The binder covered a patch of β-sheet and its bordering loops on an iron chaperone from the Terrabacteria group. It was a helical minibinder of 93 residues, with most of its contacts coming from helix 5. All structures and binding effects here were computed, and none was tested by experiment.

Target sequence: MAFYSEFLDQLDNQEHRMVLEKVLDWVSETYPQLGGKIAWKQPMFTDHGTFIIGFSVAKNNFAFTPESVTISKFETQIEKTGYTHTPNIVRVPFDAKIDYELIGKMIEFNIEDKKDYSNFFRK

Starting binder: SKLEELREILKELFEIANEYDIQEVAALVSFEDVESLKALASVFRSPSARKALKNLAEAIYEFKKSPDDNVIFEIQLLSKKLIDQVEEELREQ

Here is the predicted structure of the unmutated complex.
Amino acid sequence: MAFYSEFLDQLDNQEHRMVLEKVLDWVSETYPQLGGKIAWKQPMFTDHGTFIIGFSVAKNNFAFTPESVTISKFETQIEKTGYTHTPNIVRVPFDAKIDYELIGKMIEFNIEDKKDYSNFFRK
Amino acid sequence: SKLEELREILKELFEIANEYDIQEVAALVSFEDVESLKALASVFRSPSARKALKNLAEAIYEFKKSPDDNVIFEIQLLSKKLIDQVEEELREQ
């Protein structure tokens, strides 16, 4: 049973649940080395105890954060998708095309950039 | 100390973002919290912590204008990151 199954059960809209489940399953299957946990009610993927990417949900979109350094690094690519973002989160409408390549690049950047980190978040 | 004052503000924000629904969070956070965080930003020695604190203040400002669950997530993560940074800088005193 996936560590995020109870998080997904909170979604009332079944189409939105299926979209987000596909995204979370994709991350888990593509990067099986990542750990997973619910922290502060949100699903988070980790590597050797450091935060890699976390997810949240709102009415019409889900959001993810790979930390602000990574959003800044990929800002141009994020904007090309049409997703909105703040310095700390990217919002993906449930009816948008999911850019798995971009999400994957952010995850891969964090895995490599944080390989020697011991703290949960970047300093 | 200013760092201890900041730690208590950040712990409160983290607790609010974790324990309450969107309507309750909107009632409990304020533009005064934004001003308090801005006033305390310089206490961090770390430039990245100062930037993260400014991002937290902006997230609260935007949340007060337009409440949104994804911004609650942002507040959770930034508050936790900044609590950890405050505790590290307190150990260095």
């Amino acid at each position: 049973m996936a560590f995020y199954s109870e998080f997904l059960d909170q979604l009332d809209n079944q189409e939105h649940r299926m979209v987000l489940e596909k995204v979370l399953d994709w991350v888990s299957e593509t990067y099986p080395q990542l750990g997973g946990k619910i922290a502060w009610k949100q699903p988070m993927f980790t590597d050797h105890g450091t935060f890699i990417i976390g997810f949240s949900v709102a009415k019409n979109n889900f959001a993810f954060t790979p930390e602000s350094v990574t959003i800044s690094k990929f800002e141009t690519q994020i904007e090309k998708t049409g997703y909105t973002h703040t310095p700390n989160i990217v919002r993906v409408p449930f009816d948008a095309k999911i850019d798995y390549e971009l999400i994957g690049k952010m995850i891969e950047f964090n895995i490599e950039d944080k390989k020697d980190y011991s703290n949960f978040f970047r300093k | 100390s200013k760092l201890e004052e900041l730690r208590e503000i950040l712990k409160e924000l983290f607790e609010i973002a974790n324990e309450y629904d969107i309507q309750e969070v909107a009632a409990l956070v304020s533009f005064e919290d934004v001003e308090s965080l801005k006033a305390l930003a310089s206490v961090f020695r770390s430039p990245s912590a100062r930037k993260a604190l400014k991002n937290l203040a902006e997230a609260i400002y935007e949340f007060k204008k337009s409440p949104d669950d994804n911004v609650i997530f942002e507040i959770q993560l930034l508050s936790k990151k900044l609590i950890d940074q405050v505790e590290e800088e307190l150990r260095e005193q």

Each trial was compared with the baseline, the best design up to that point.

Trial 1 introduced E74N+K81T in helix 5, and predicted affinity fell sharply. E74 had hydrogen-bonded to target T86 and N88, while K81 had lain against target F121 and bonded to the R122 backbone. The shorter side chains may not have reached these loops, but the variant could not be placed reliably.

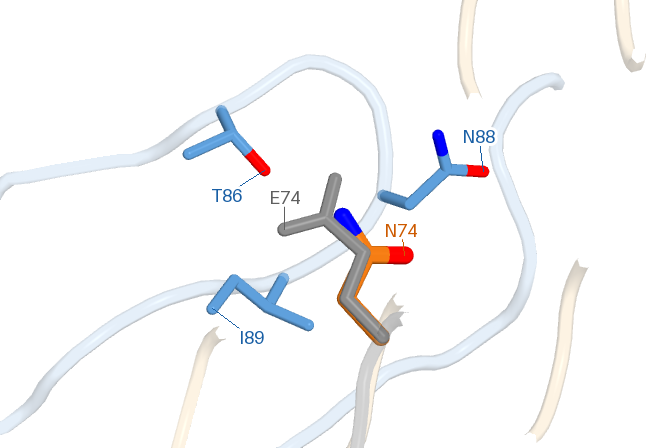
Binder E74N near target T86, N88 and I89, with the old side chain gray, the new one orange and target residues blue. These views use one predicted model apiece and draw its polar contacts as dashes; some don't hold up in repeat predictions, and the text doesn't count them.

With D84L+Q85A, farther along helix 5, trial 2 came out behind in the prediction. Q85 had only grazed target K123, and D84 and both replacements had no lasting partner. The contacts did not explain the loss.

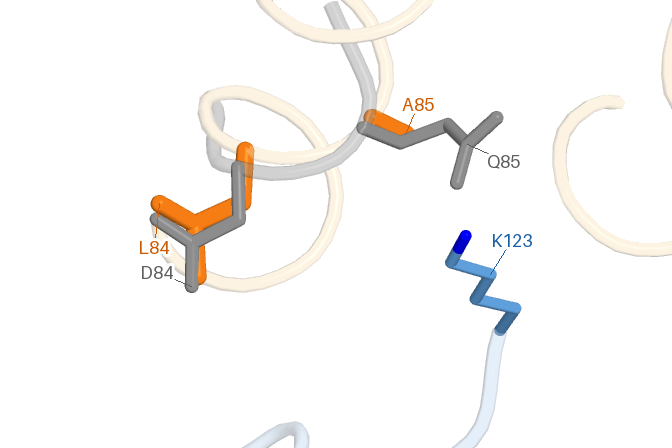
Binder D84L+Q85A with target K123.

Trial 3 made K80E+K81Y in helix 5, and predicted affinity was lower. E80 still rested on target W40 and F121, and Y81 on F121, but the bond to the R122 backbone disappeared, as did binder N18's packing on W40. The missing bond or the charge reversal could have been responsible.

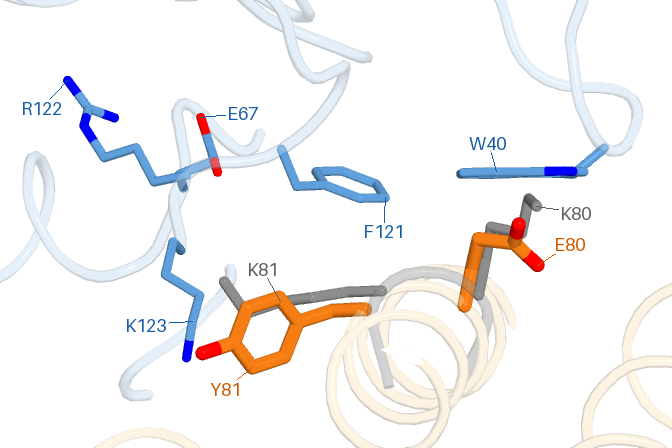
Binder K80E+K81Y beside target W40, F121 and R122.

F73A+Q76Y, the helix 5 pair in trial 4, was predicted to bind far more weakly. No dependable binding position emerged. F73 had spread across target Q42, G54, F55, S56, T65 and I89, a surface too broad for alanine to cover. Tyrosine may also have disrupted the bond Q76 had made to the target W40 backbone.

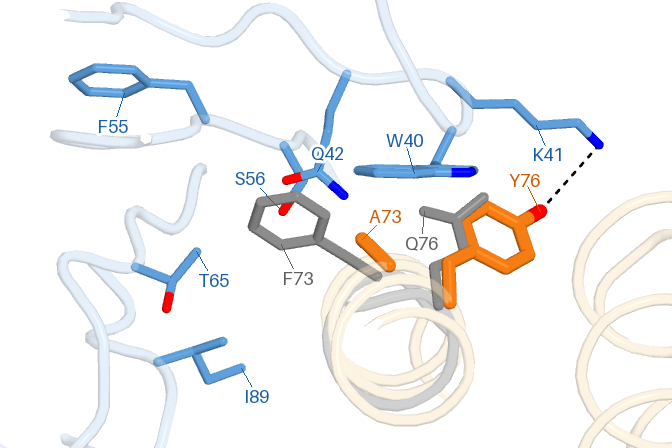
Binder F73A+Q76Y among target W40, Q42, F55, S56 and T65.

In trial 5, D69Q+F73L in helix 5 lowered predicted affinity. Q69 touched target A58 as aspartate had, but L73 reached only Q42 and S56. Leucine's poorer coverage of the sheet was the likelier cause, although it was not tested alone.

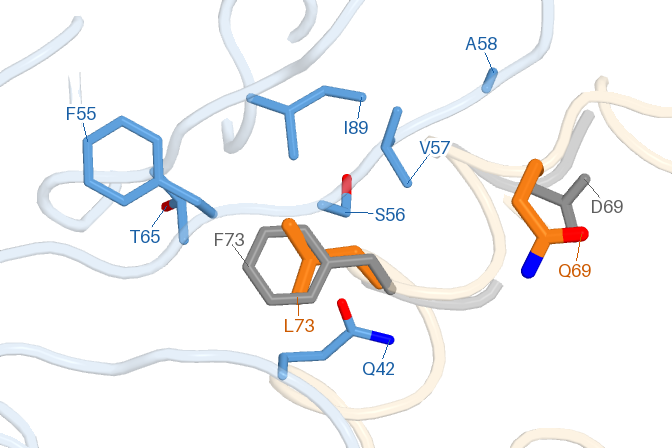
Binder D69Q+F73L against target Q42, S56 and A58.

Trial 6 placed F14M in helix 1 and came out behind in the prediction. Methionine still met target W40, though binder D69 lost contact with target A58. A rigid aromatic ring may have suited the tryptophan better than a flexible chain.

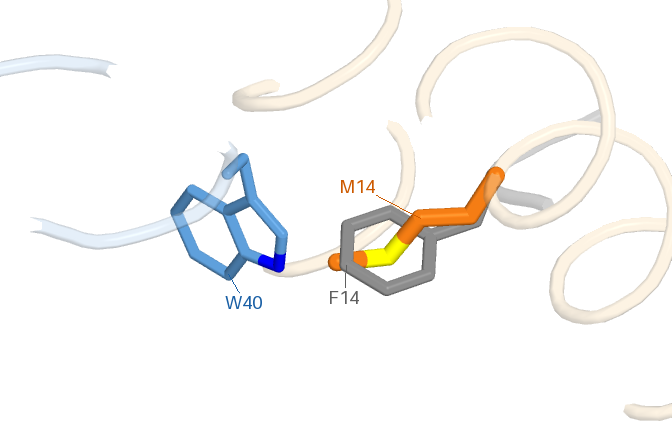
Binder F14M next to target W40.

Trial 7 made D69N at the start of helix 5, and predicted affinity rose. N69 stayed against target A58 and added a hydrogen bond to the V57 backbone, which neighboring binder N70 now bonded to as well. Unlike aspartate, asparagine can donate a hydrogen bond from its side chain, which probably suited this exposed backbone. D69N entered the baseline.

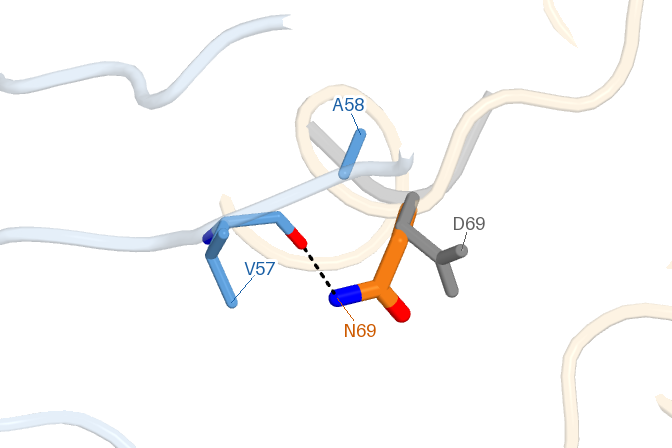
Binder D69N beside target V57 and A58.

E19I, in helix 1, left predicted affinity about level in trial 8. Glutamate had brushed target K41, whereas I19 formed a backbone hydrogen bond with it. Binder Y20 and F73 picked up target Q42 and I89, respectively, but binder N18 left W40. These shifts may have offset each other, and the mutation was not kept.

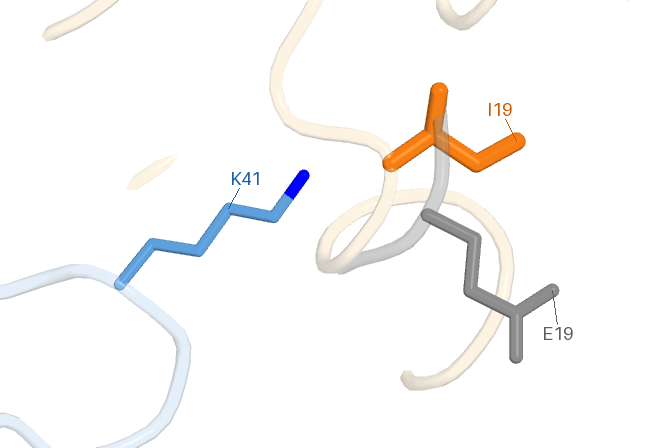
Binder E19I near target K41.

For trial 9, F73H in helix 5, predicted affinity was far lower. Histidine hydrogen-bonded to target Q42 and still touched S56, but gave up G54, F55 and T65. Binder N18, N70 and E74 also lost contacts. A smaller, polar ring was apparently a poor substitute for phenylalanine's broad nonpolar face.

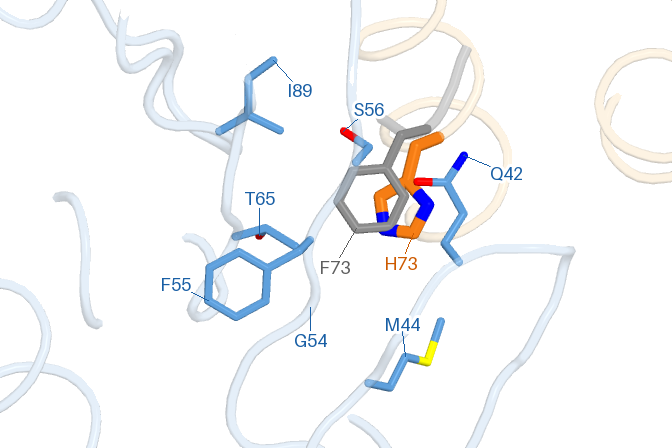
Binder F73H over target Q42, G54, F55, S56 and T65.

Trial 10 put L78Q in helix 5, with little change in predicted affinity. Glutamine lay against target N88 as leucine had, although binder E74 stopped packing on target T86. The position seemed to tolerate a polar side chain, and the baseline was retained.

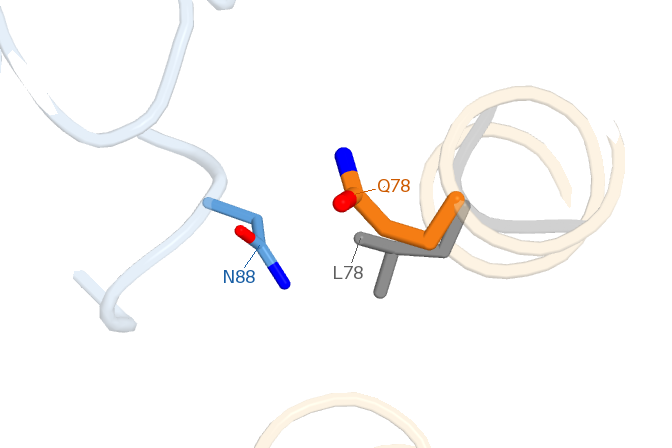
Binder L78Q beside target N88.

Predicted affinity fell steeply with N70T, the helix 5 mutation in trial 11. Asparagine had hydrogen-bonded to target S56, N61 and the V57 backbone. Threonine traded these for packing and a bond to target R91, while binder D68 lost its salt bridge to R91 and binder N69 its bond to V57. A short, branched side chain probably could not support the network built around the amide.

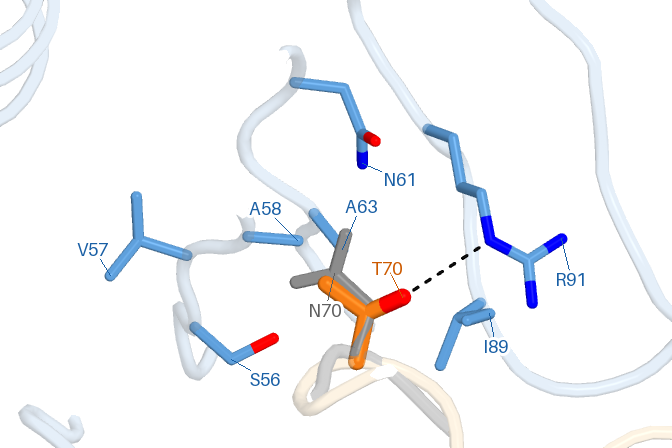
Binder N70T among target S56, V57, N61, A63 and R91.

Trial 12 combined F73Q+E74Q in helix 5 and came out far behind in the prediction. Its position on the target was uncertain. The pair removed the ring lying on the sheet and the charge facing target T86 and N88, so their effects could not be separated.

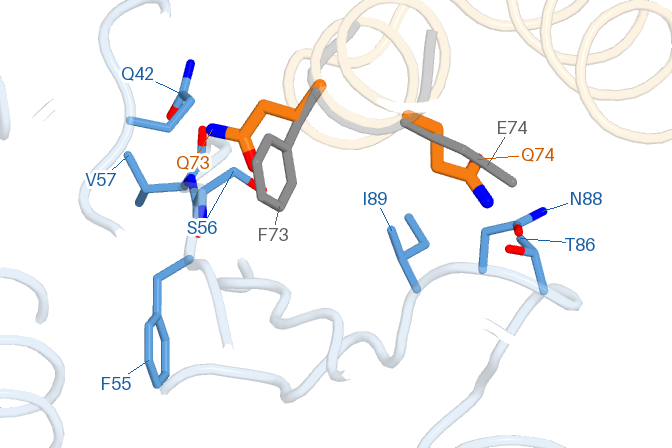
Binder F73Q+E74Q, overlaid on the baseline's pose, near target Q42, F55, S56, T86 and N88.

Trial 13 shortened a helix 5 side chain with E74D, and the variant was predicted to bind more weakly. Aspartate kept the hydrogen bonds to target T86 and N88 and still touched I89, but no longer packed against T86 or N88. With the charge unchanged, glutamate's extra length appeared to matter.

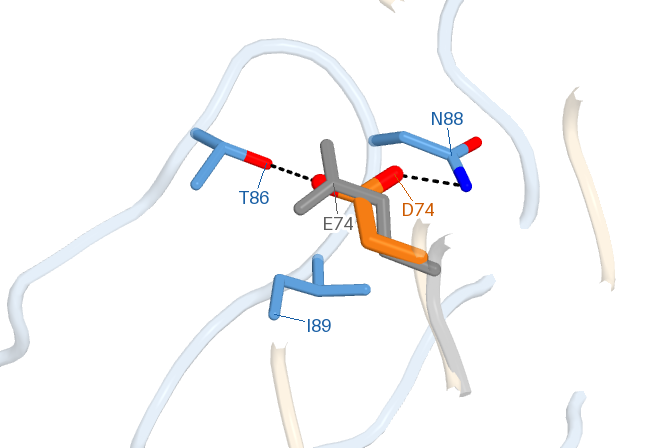
Binder E74D against target T86, N88 and I89.

In trial 14, N70R+E74I in helix 5 gave a much lower predicted affinity. The variant had no convincing placement. Arginine was probably too bulky for asparagine's site by target S56 and N61, and isoleucine's side chain could not reproduce glutamate's bonds to target T86 and N88.

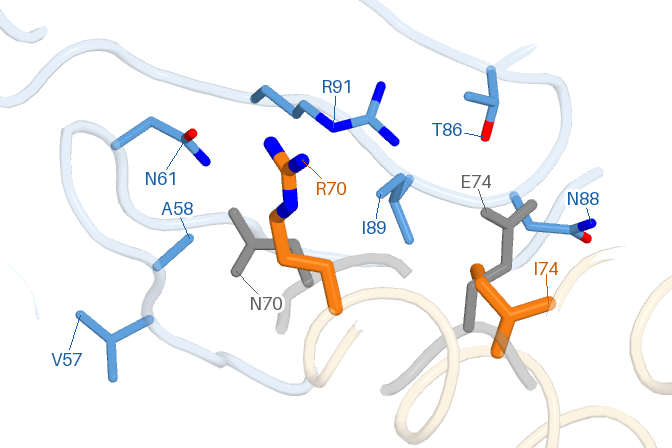
Binder N70R+E74I near target V57, N61, T86, N88 and R91.

Trial 15 paired S48N in helix 4 with V71S in helix 5, and predicted affinity was higher. N48 preserved serine's bond to the target K123 backbone. V71 had only skimmed target R91, whereas S71 hydrogen-bonded to it, and binder N70 and F73 added packing on target V57 and I89, respectively. The hydroxyl beside arginine was a plausible source of the gain, though neither mutation was tried alone. Both joined the baseline.

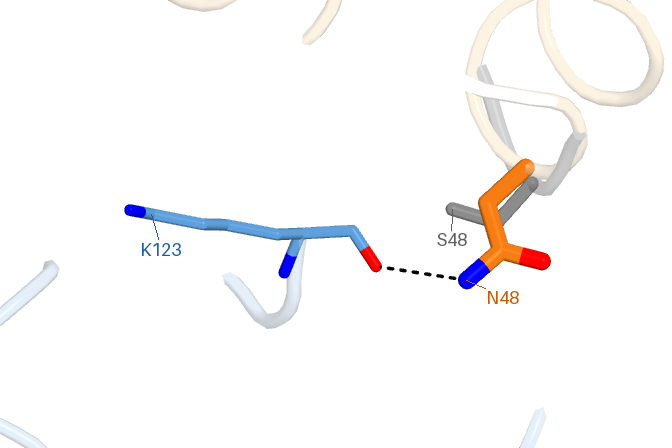
Binder S48N next to target K123.

N55D in helix 4 plus L77V in helix 5 made up trial 16, which was predicted to bind more tightly. D55 stayed on target P87 and gained a hydrogen bond to N88. V77 kept leucine's contact with target F121 but withdrew from W40 and T65. Meanwhile, binder N70 bonded to the target N61 backbone, F73 reached target F64, and Q76 bonded to target Q42. The new bond to N88, a closer seating of the helix, or both may have helped. The pair was kept.

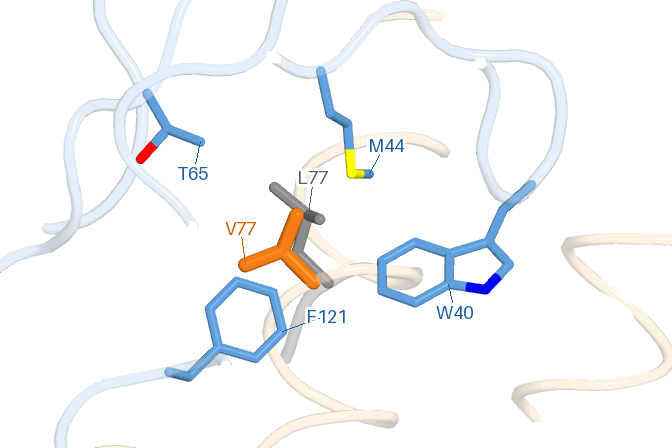
Binder L77V with target W40, T65 and F121.

The best design overall carried S48N+N55D+D69N+V71S+L77V. Its interface was modeled with confidence, and its predicted affinity was far higher than that of the starting binder.

Final binder: SKLEELREILKELFEIANEYDIQEVAALVSFEDVESLKALASVFRSPNARKALKDLAEAIYEFKKSPDNNSIFEIQVLSKKLIDQVEEELREQ

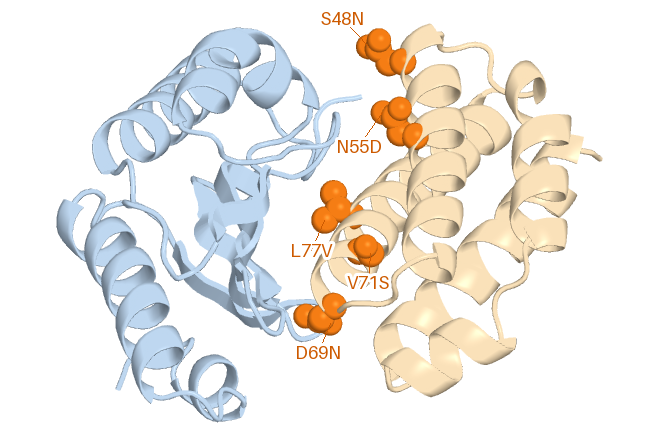
The final complex, with the target pale blue, the binder pale orange and side chains that differ from the start shown as orange spheres.

For this target, the predictions favored a broad nonpolar ring on the sheet, flanked by well-fitted polar groups. Binder F73 covered the surface around target G54, F55 and T65. The amide of binder N70 served target S56, V57 and N61, and binder E74 had the length to both bond to and pack against the T86–I89 loop. Around these, the predictions preferred asparagine at binder position 69 for the target V57 backbone and phenylalanine at 14 for target W40.

Evidence from paired mutations was less certain, but supported binder S71 by target R91, D55 by target N88, V77 by target F121 and N48 by target K123, along with keeping binder Q76, K80 and K81. Binder positions 19 and 78 each tolerated the substitution tried. The changes to avoid, by these predictions, were smaller or more polar side chains at 73, replacement of the amide at 70 and shortening at 74. A new hydrogen bond did not make up for lost packing at 73 or a disrupted network at 70.